A binder for this site on chloramphenicol 3-O phosphotransferase from Actinomycetes has to meet a chemically mixed surface. Arginines lie among aspartates, aromatic rings and exposed loop backbone, and polar groups that lose their water on binding need new partners. Every structure and binding outcome described here is a computational prediction, not a measurement.

Target sequence: MSGHVILLNGASSSGKSSIAAELLDVLPGPYFSLPRDAVNSMRSRTQTPEFGTPEFDEVFERTVRGYHRMLAGLAAAGNGVIADHVLRPHWLDDCLEVLREQEVTFVGVHCPVPELRRREQARGDRPAGLAERQYPIAHAHGDYDLECDTSVHSPKECAQLIAEFIDKTGRSRAFARLSQ

Starting design, a 70-residue minibinder: STKELFEEIVNNDVSEETLNKGKVEFAGLLFLKDDMTPEEFREQAEQLAALSKEEFRKIAKNAIKSFFGQ

Predicted structure:
């Protein structure tokens, strides 16, 4: 098996999708971009249980676990794939198990809370506070192969740093450490 | 039709019924288009429900740009 997963993890509005787009332009060989929210959009609308029910919560969890297995399947076939996720501890645990046979480069995408608030306010298309609530949970595990800060570096600069790390590092180590 | 509902809310003095329909449709759009858990969505939905008509108009106006590209 020779595929590669680049797992971008960070809060909503941290810049993950912009980094993924830039990575598609600079990485050698073809990569798929497969963000978690794309999978939500593929699910039936009218046949999904109503929000607020235990049945809906189960569908949601199966959707996220299915997403991890889609990443694994693409990589097992020899593809590069860029994942865009907002992890929680149990989802990280599932990723560690499901992707154990794959080369995974684990990237922390940071943006300070004041800047996340500013980005949410500038969009003005939703209630405030989502990114701020996600930030400590998404990064609670505290270990990555590489971390970048989108308040300091542009998405293009972040993508270049990631590509450079991959080129210079023979094998990424964070998933092995977290699996201990 | 979701876009048309938001345009109606932005451009007209709408009933509370139409406003609430807009809030429900917007919550559904957020859940499909964003990285949130059911708990995070519930919190967002509660924030939406608490908005005044004028507060929701501002969000709907920006939502037309963000989600429909116009």
């Amino acid at each position: 098996m020779s595929g590669h997963v680049i797992l971008l993890n960070g809060a909503s509005s941290s810049g993950k999708s912009s980094i993924a787009a830039e990575l598609l332009d600079v990485l050698p060989g073809p990569y798929f971009s497969l963000p978690r929210d794309a999978v939500n959009s593929m699910r039936s609308r009218t046949q999904t249980p109503e929000f607020g029910t235990p049945e809906f919560d189960e569908v949601f969890e199966r959707t996220v676990r299915g997403y991890h297995r889609m990443l694994a399947g693409l990589a097992a076939a020899g593809n590069g794939v860029i994942a865009d996720h907002v992890l929680r501890p149990h989802w990280l645990d599932d990723c560690l198990e499901v992707l154990r046979e794959q080369e995974v480069t684990f990237v922390g995408v940071h943006c300070p809370v004041p800047e996340l608030r500013r980005r949410e306010q500038a969009r003005g298309d939703r209630p405030a506070g989502l990114a701020e609530r996600q930030y400590p949970i998404a990064h609670a595990h505290g270990d990555y192969d590489l971390e970048c800060d989108t308040s300091v570096h542009s998405p293009k600069e972040c993508a270049q740093l990631i590509a450079e790390f991959i080129d210079k590092t023979g094998r990424s180590r964070a998933f092995a450490r977290l699996s201990q | 039709s979701t876009k048309e509902l938001f345009e109606e809310i932005v451009n007209n003095d709408v009933s509370e019924e139409t406003l609430n329909k807009g809030k429900v449709e917007f919550a559904g759009l957020l859940f499909l288009k964003d990285d949130m858990t059911p708990e995070e969505f519930r919190e967002q939905a509660e924030q939406l429900a608490a908005l005044s008509k004028e507060e929701f108009r501002k969000i709907a106006k920006n939502a037309i740009k963000s989600f429909f590209g116009q």

Each round makes substitutions in the template, the best binder so far, which is initially the starting design. Substitutions carry forward only when the variant outranks the template.

Round 1. Should the binder carry R42K, Q47E and N62K, its affinity is predicted to fall. In helix 3 of the template, R42 rests on target F51 and Q47 hydrogen-bonds to the backbone of target A128. In helix 4, N62 bonds to the backbone of target G124. The variant cannot be placed reliably, so its contacts are unknown, and no single substitution can be blamed.

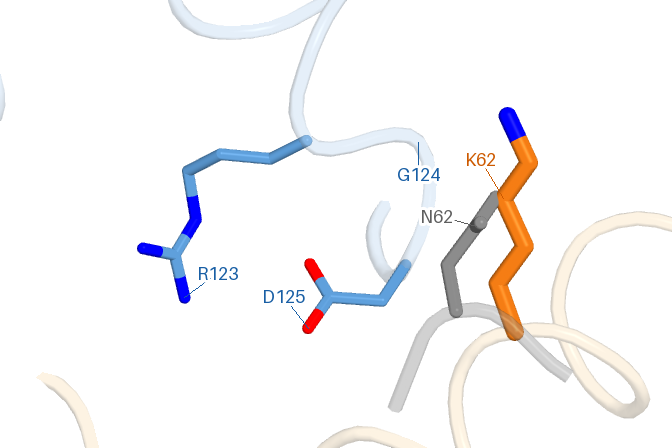
N62K beside target R123, G124 and D125, with the old side chain gray, the new one orange and target residues blue. Each close-up shows one of several predicted models, with close polar atoms joined by dashes; the text goes by what most predictions agree on, which may be fewer bonds.

Round 2. Predicted binding after E40S is far worse than that of the template. Binder E40, in helix 3, forms a salt bridge with target R88, hydrogen-bonds to target Q134 and lies against target L130. The variant's position is uncertain, but a short, neutral serine probably cannot replace these interactions.

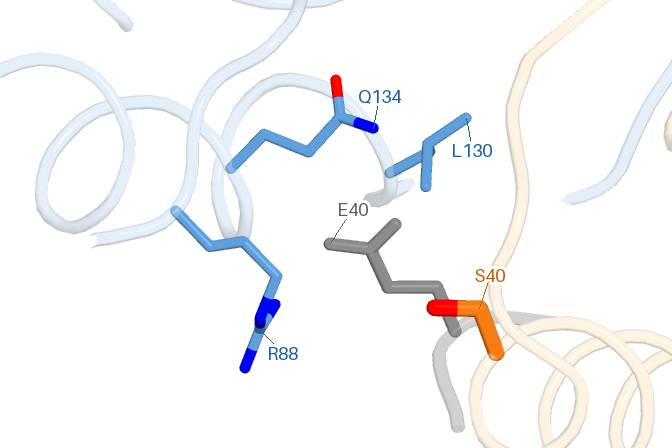
E40S overlaid on the template's pose, with target R88, L130 and Q134.

Round 3. Benchmarked against the template, the L32F variant ranks about equally for predicted binding. Both side chains at this helix 2 position lean on target R45, and F32 adds a backbone hydrogen bond to target S41. The ring seems to offer little over leucine, and L32 stays.

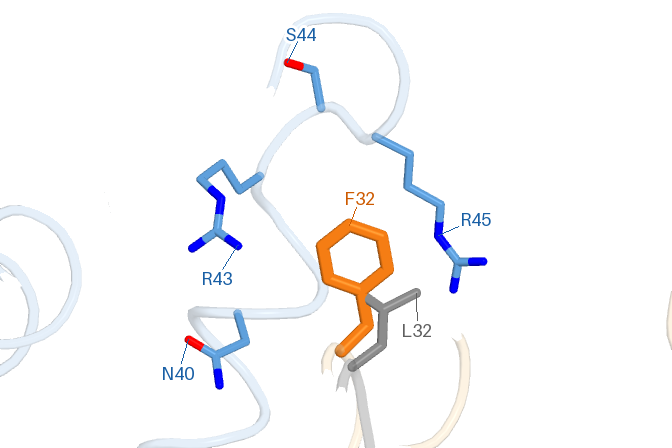
L32F with target N40, R43, S44 and R45.

Round 4. Should the binder carry N62D, its affinity is expected to fall sharply. Binder N62 sits against target G124 and D125, bonding to the glycine's backbone. No dependable complex emerges, but aspartate lacks the amide's hydrogen-bond donor and would bring negative charge near target D125, either of which could explain the loss.

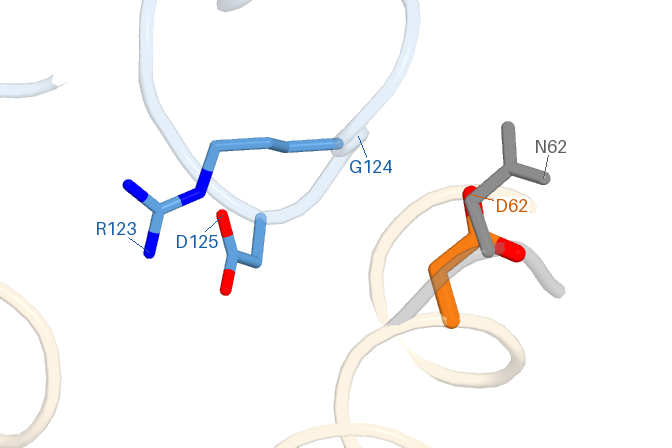
N62D with target R123, G124 and D125.

Round 5. Modelled binding after Q44Y, Q47I and A63N is worse than that of the template. Binder Q44 and Q47 both touch target P127 and bond to the backbone of target P127 and A128, respectively. Binder A63, in helix 4, only grazes target D125. Losing the two amides may matter, though the new contacts are unresolved and the effects cannot be separated.

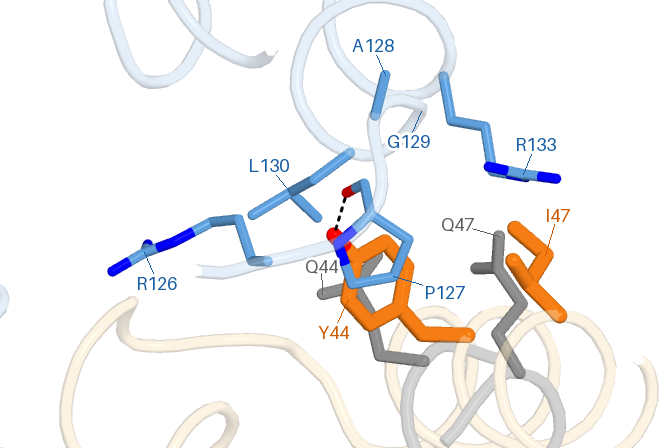
Q44Y and Q47I with target P127, A128 and neighbouring residues.

Round 6. Against the template, the I59H variant ranks lower for predicted binding. Binder I59, in helix 4, lies across target D125 and R126. Histidine's placement is unclear, but its flat, polar ring may fit this loop less well than a branched hydrocarbon.

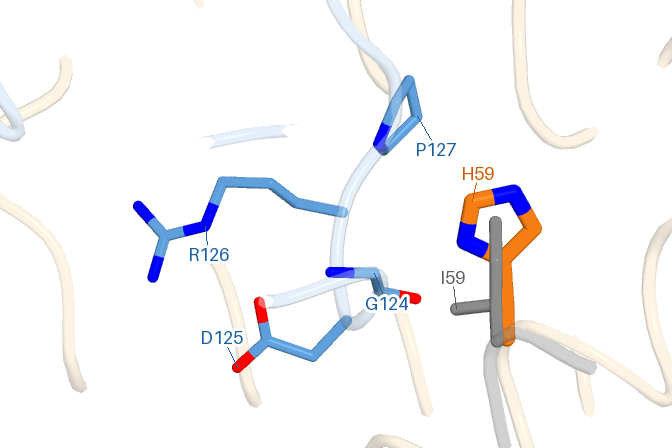
I59H with target G124, D125, R126 and P127.

Round 7. Should the binder carry E40K, its predicted affinity drops steeply. The model finds no settled arrangement, and lysine would put a positive charge where glutamate pairs with target R88. Since neutral serine also fares very poorly, loss of the glutamate's interactions is the likely common cause.

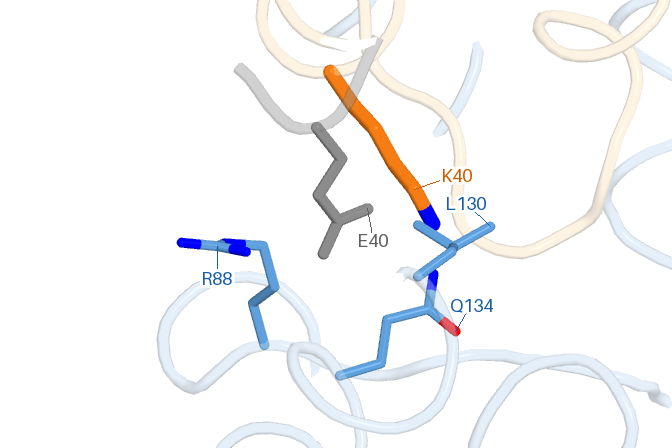
E40K overlaid on the template's pose, with target R88, L130 and Q134.

Round 8. Computed binding after M36D, R42K and E43K is much worse than that of the template. Binder M36, in the loop between helices 2 and 3, covers target L130, while binder R42 meets target F51 and binder E43 pairs with target R133. A charge beside leucine and a reversed charge beside arginine are both plausible costs, though there is no trustworthy structure to check.

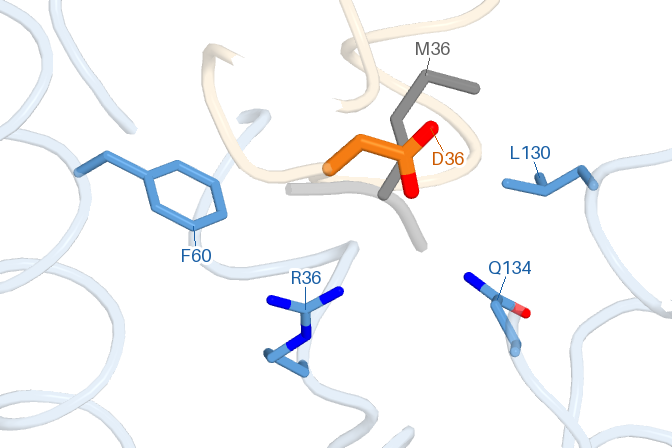
M36D overlaid on the template's pose, with target R36, F60, L130 and Q134.

Round 9. Compared with the template, the variant with D34N, M36L and E43D ranks lower for predicted binding. These substitutions neutralize the loop aspartate that pairs with target R126, reshape the side chain on target L130 and shorten the acid that reaches target R133. Weakened salt bridges may contribute, but the variant's geometry is undetermined.

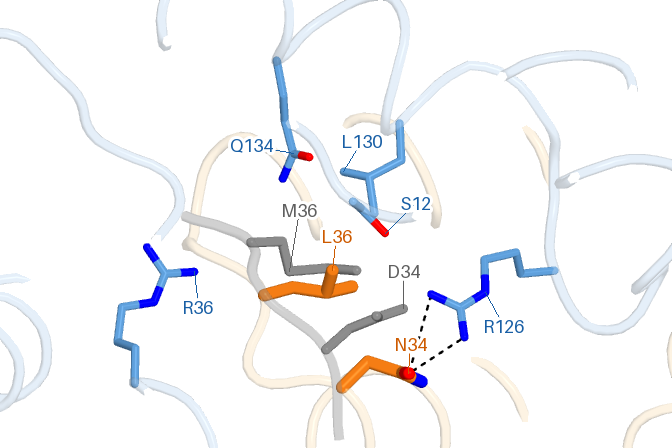
D34N and M36L with target R36, R126, L130 and Q134.

Round 10. Should the binder carry S66Y, its affinity is expected to decline. Binder S66, in helix 4, hydrogen-bonds to target D125 at close range. Tyrosine carries its hydroxyl beyond a bulky ring and probably cannot keep that geometry, although the model gives no firm placement.

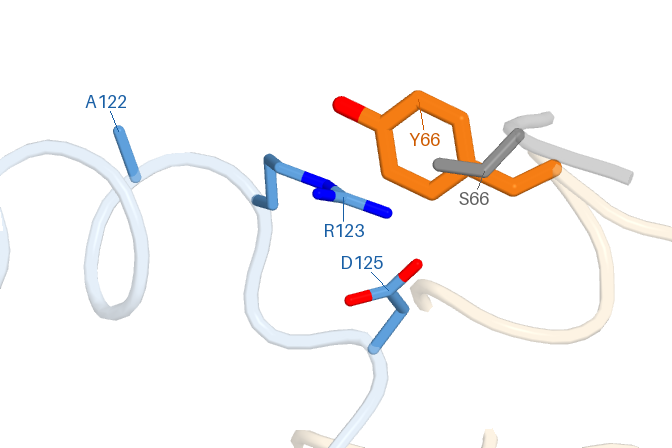
S66Y with target A122, R123 and D125.

Round 11. Predicted binding after P38F, R42A and Q44L is far below that of the template. Binder P38 begins helix 3 against target F56 and F60, and binder R42 and Q44 contact target F51 and P127, respectively. The variant gives up a rigid ring, a long side chain and an amide at once. Without a credible complex, the contacts cannot show which matters most.

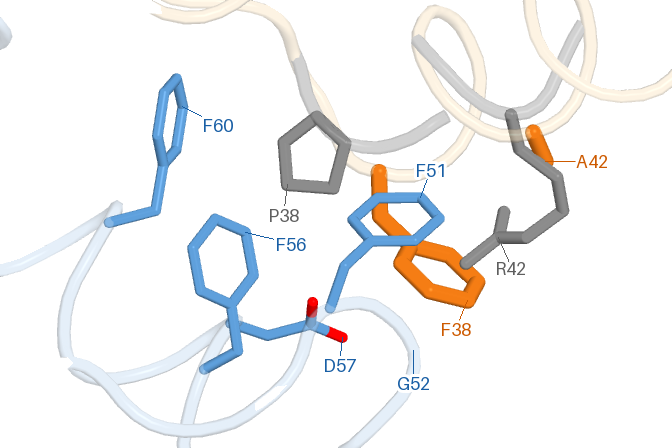
P38F and R42A overlaid on the template's pose, with target F51, F56, D57 and F60.

Round 12. Benchmarked against the template, the F41E variant ranks lower for computed binding. Binder F41, in helix 3, makes an aromatic contact with target F51. Where glutamate would sit is uncertain, but a carboxylate is presumably a poor partner for that nonpolar ring.

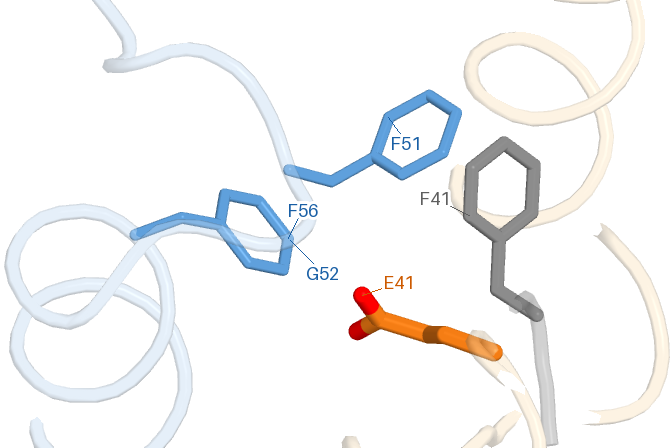
F41E with target F51, G52 and F56.

Round 13. Should the binder carry T37F, E40N and Q47F, its affinity is predicted to fall a long way. Binder T37, in the loop, touches target R88 and W91, binder E40 pairs with that same arginine, and binder Q47 bonds to target A128. The new contacts cannot be assigned. Removing E40 fits the earlier losses there, though either phenylalanine may add to the cost.

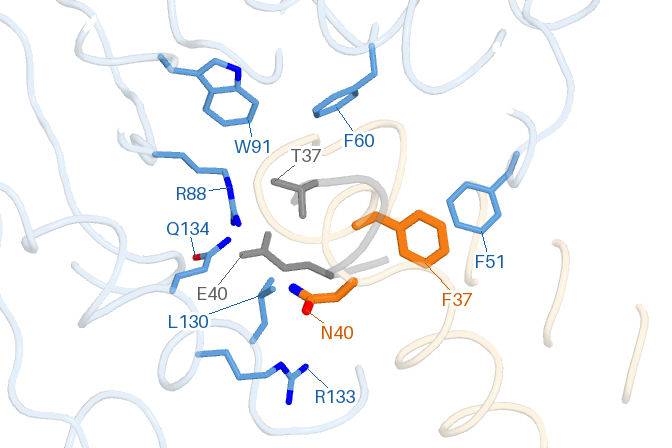
T37F and E40N overlaid on the template's pose, with target F60, R88, W91, L130 and Q134.

Round 14. Modelled binding after D34W, Q47D and N62Q is much poorer than that of the template. Tryptophan cannot keep the salt bridge to target R126, and the other substitutions alter the side chains that bond to the backbone of target A128 and G124. Any of these could contribute, and no convincing binding mode appears.

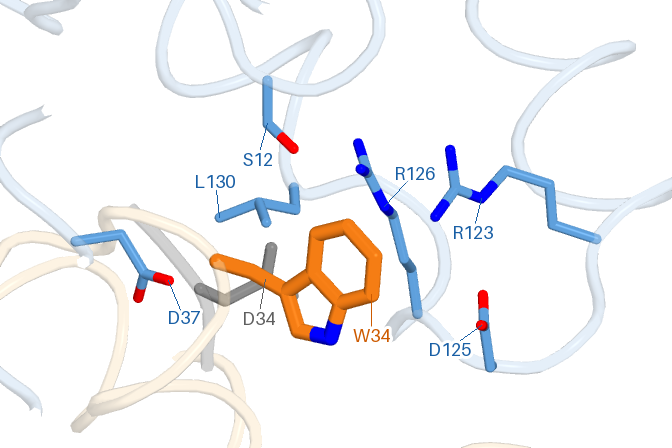
D34W with target R123, D125, R126 and L130.

Round 15. Against the template, the T37E variant ranks higher for predicted binding. Where threonine simply touches target R88 and W91, glutamate forms a salt bridge with R88, hydrogen-bonds to target H90 and W91, and reaches target F60. Its length and charge appear to suit this cluster of hydrogen-bond donors. Elsewhere, binder D35 gains a backbone hydrogen bond to target R88 and is no longer close to the like charge of target D37. Binder L32 loses its packing against target R45, as does binder E40 against target Q134. T37E joins the template.

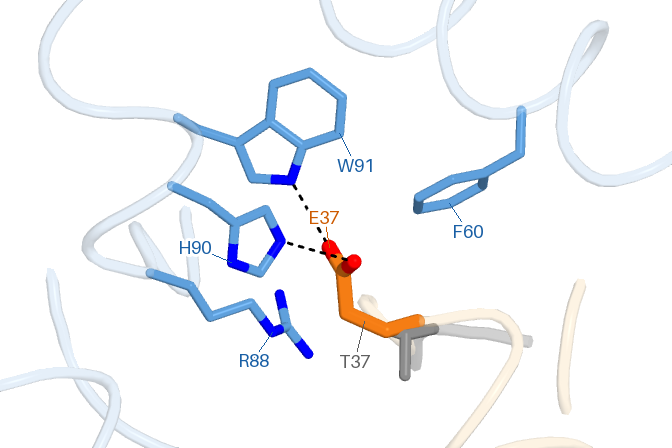
T37E with target F60, R88, H90 and W91.

Round 16. Should the binder carry E37W, Q47N and A63S, its expected affinity falls far below the new template's. Tryptophan removes the carboxylate that engages target R88, H90 and W91, asparagine shortens the reach toward target A128, and serine alters a marginal contact with target D125. The lost glutamate is a reasonable suspect, but it is not tested alone and the complex is poorly defined.

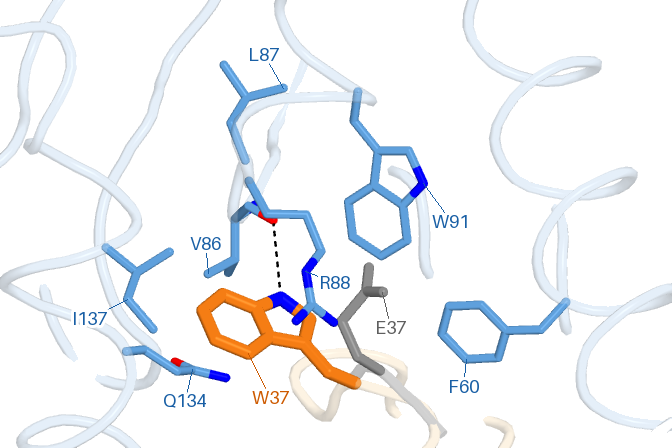
E37W with target F60, V86, R88 and W91.

Round 17. Predicted binding after E25D, F26L and F31Q is far better than that of the template. All three lie in helix 2, where neither acid at position 25 makes a lasting target contact. Binder F26 rests on target D125, which L26 only brushes. Binder F31 contacts target F51, F56 and F60, whereas Q31 touches only F56 of these and keeps the backbone hydrogen bond to target N40. These contacts do not explain the gain, and no one substitution can take the credit. All three carry forward.

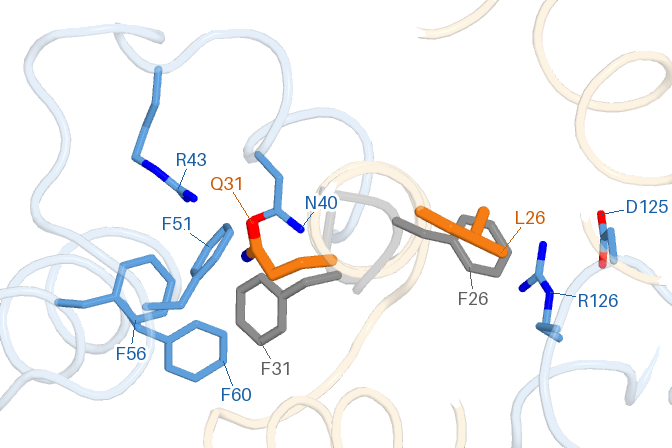
F31Q and F26L with target N40, F51, F56, F60 and D125.

The best design overall combines E25D, F26L, F31Q and T37E. It has a confidently modelled interface and is predicted to bind far better than the start.

Its sequence: STKELFEEIVNNDVSEETLNKGKVDLAGLLQLKDDMEPEEFREQAEQLAALSKEEFRKIAKNAIKSFFGQ

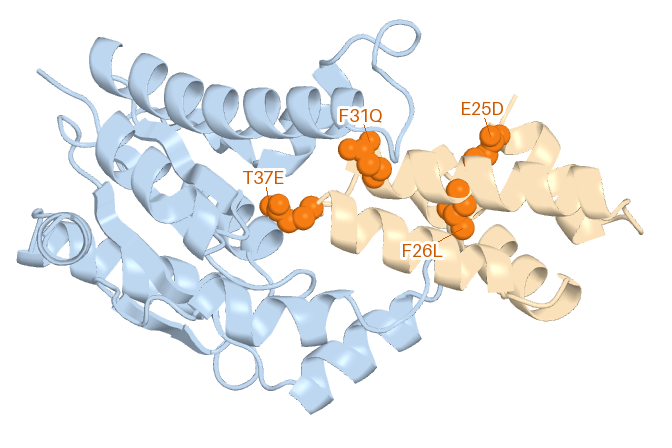
The whole final complex, with the target pale blue, the binder pale orange and side chains that differ from the start as orange spheres.

The predictions favor a binder that presents acids to the target's arginines. The clearest evidence is for glutamates at binder positions 37 and 40, which both pair with target R88 and hydrogen-bond to nearby side chains. Binder D34 pairs with target R126, binder D35 with target R36 and R88, and binder E43 with target R133, though none of these three is tested alone.

Around those charges, the models favor nonpolar side chains at binder F41, against target F51, and binder I59, against target D125 and R126. Compact, neutral hydrogen-bond donors at binder N62 and S66 suit target G124 and D125. Binder M36, P38, Q44 and Q47 also appear worth keeping, on evidence from combined substitutions only, and binder D25, L26 and Q31 are supported as a set. The predictions argue against removing or reversing the interface acids, placing an acid at binder position 41 or 62, and putting polar rings at binder positions 59 and 66.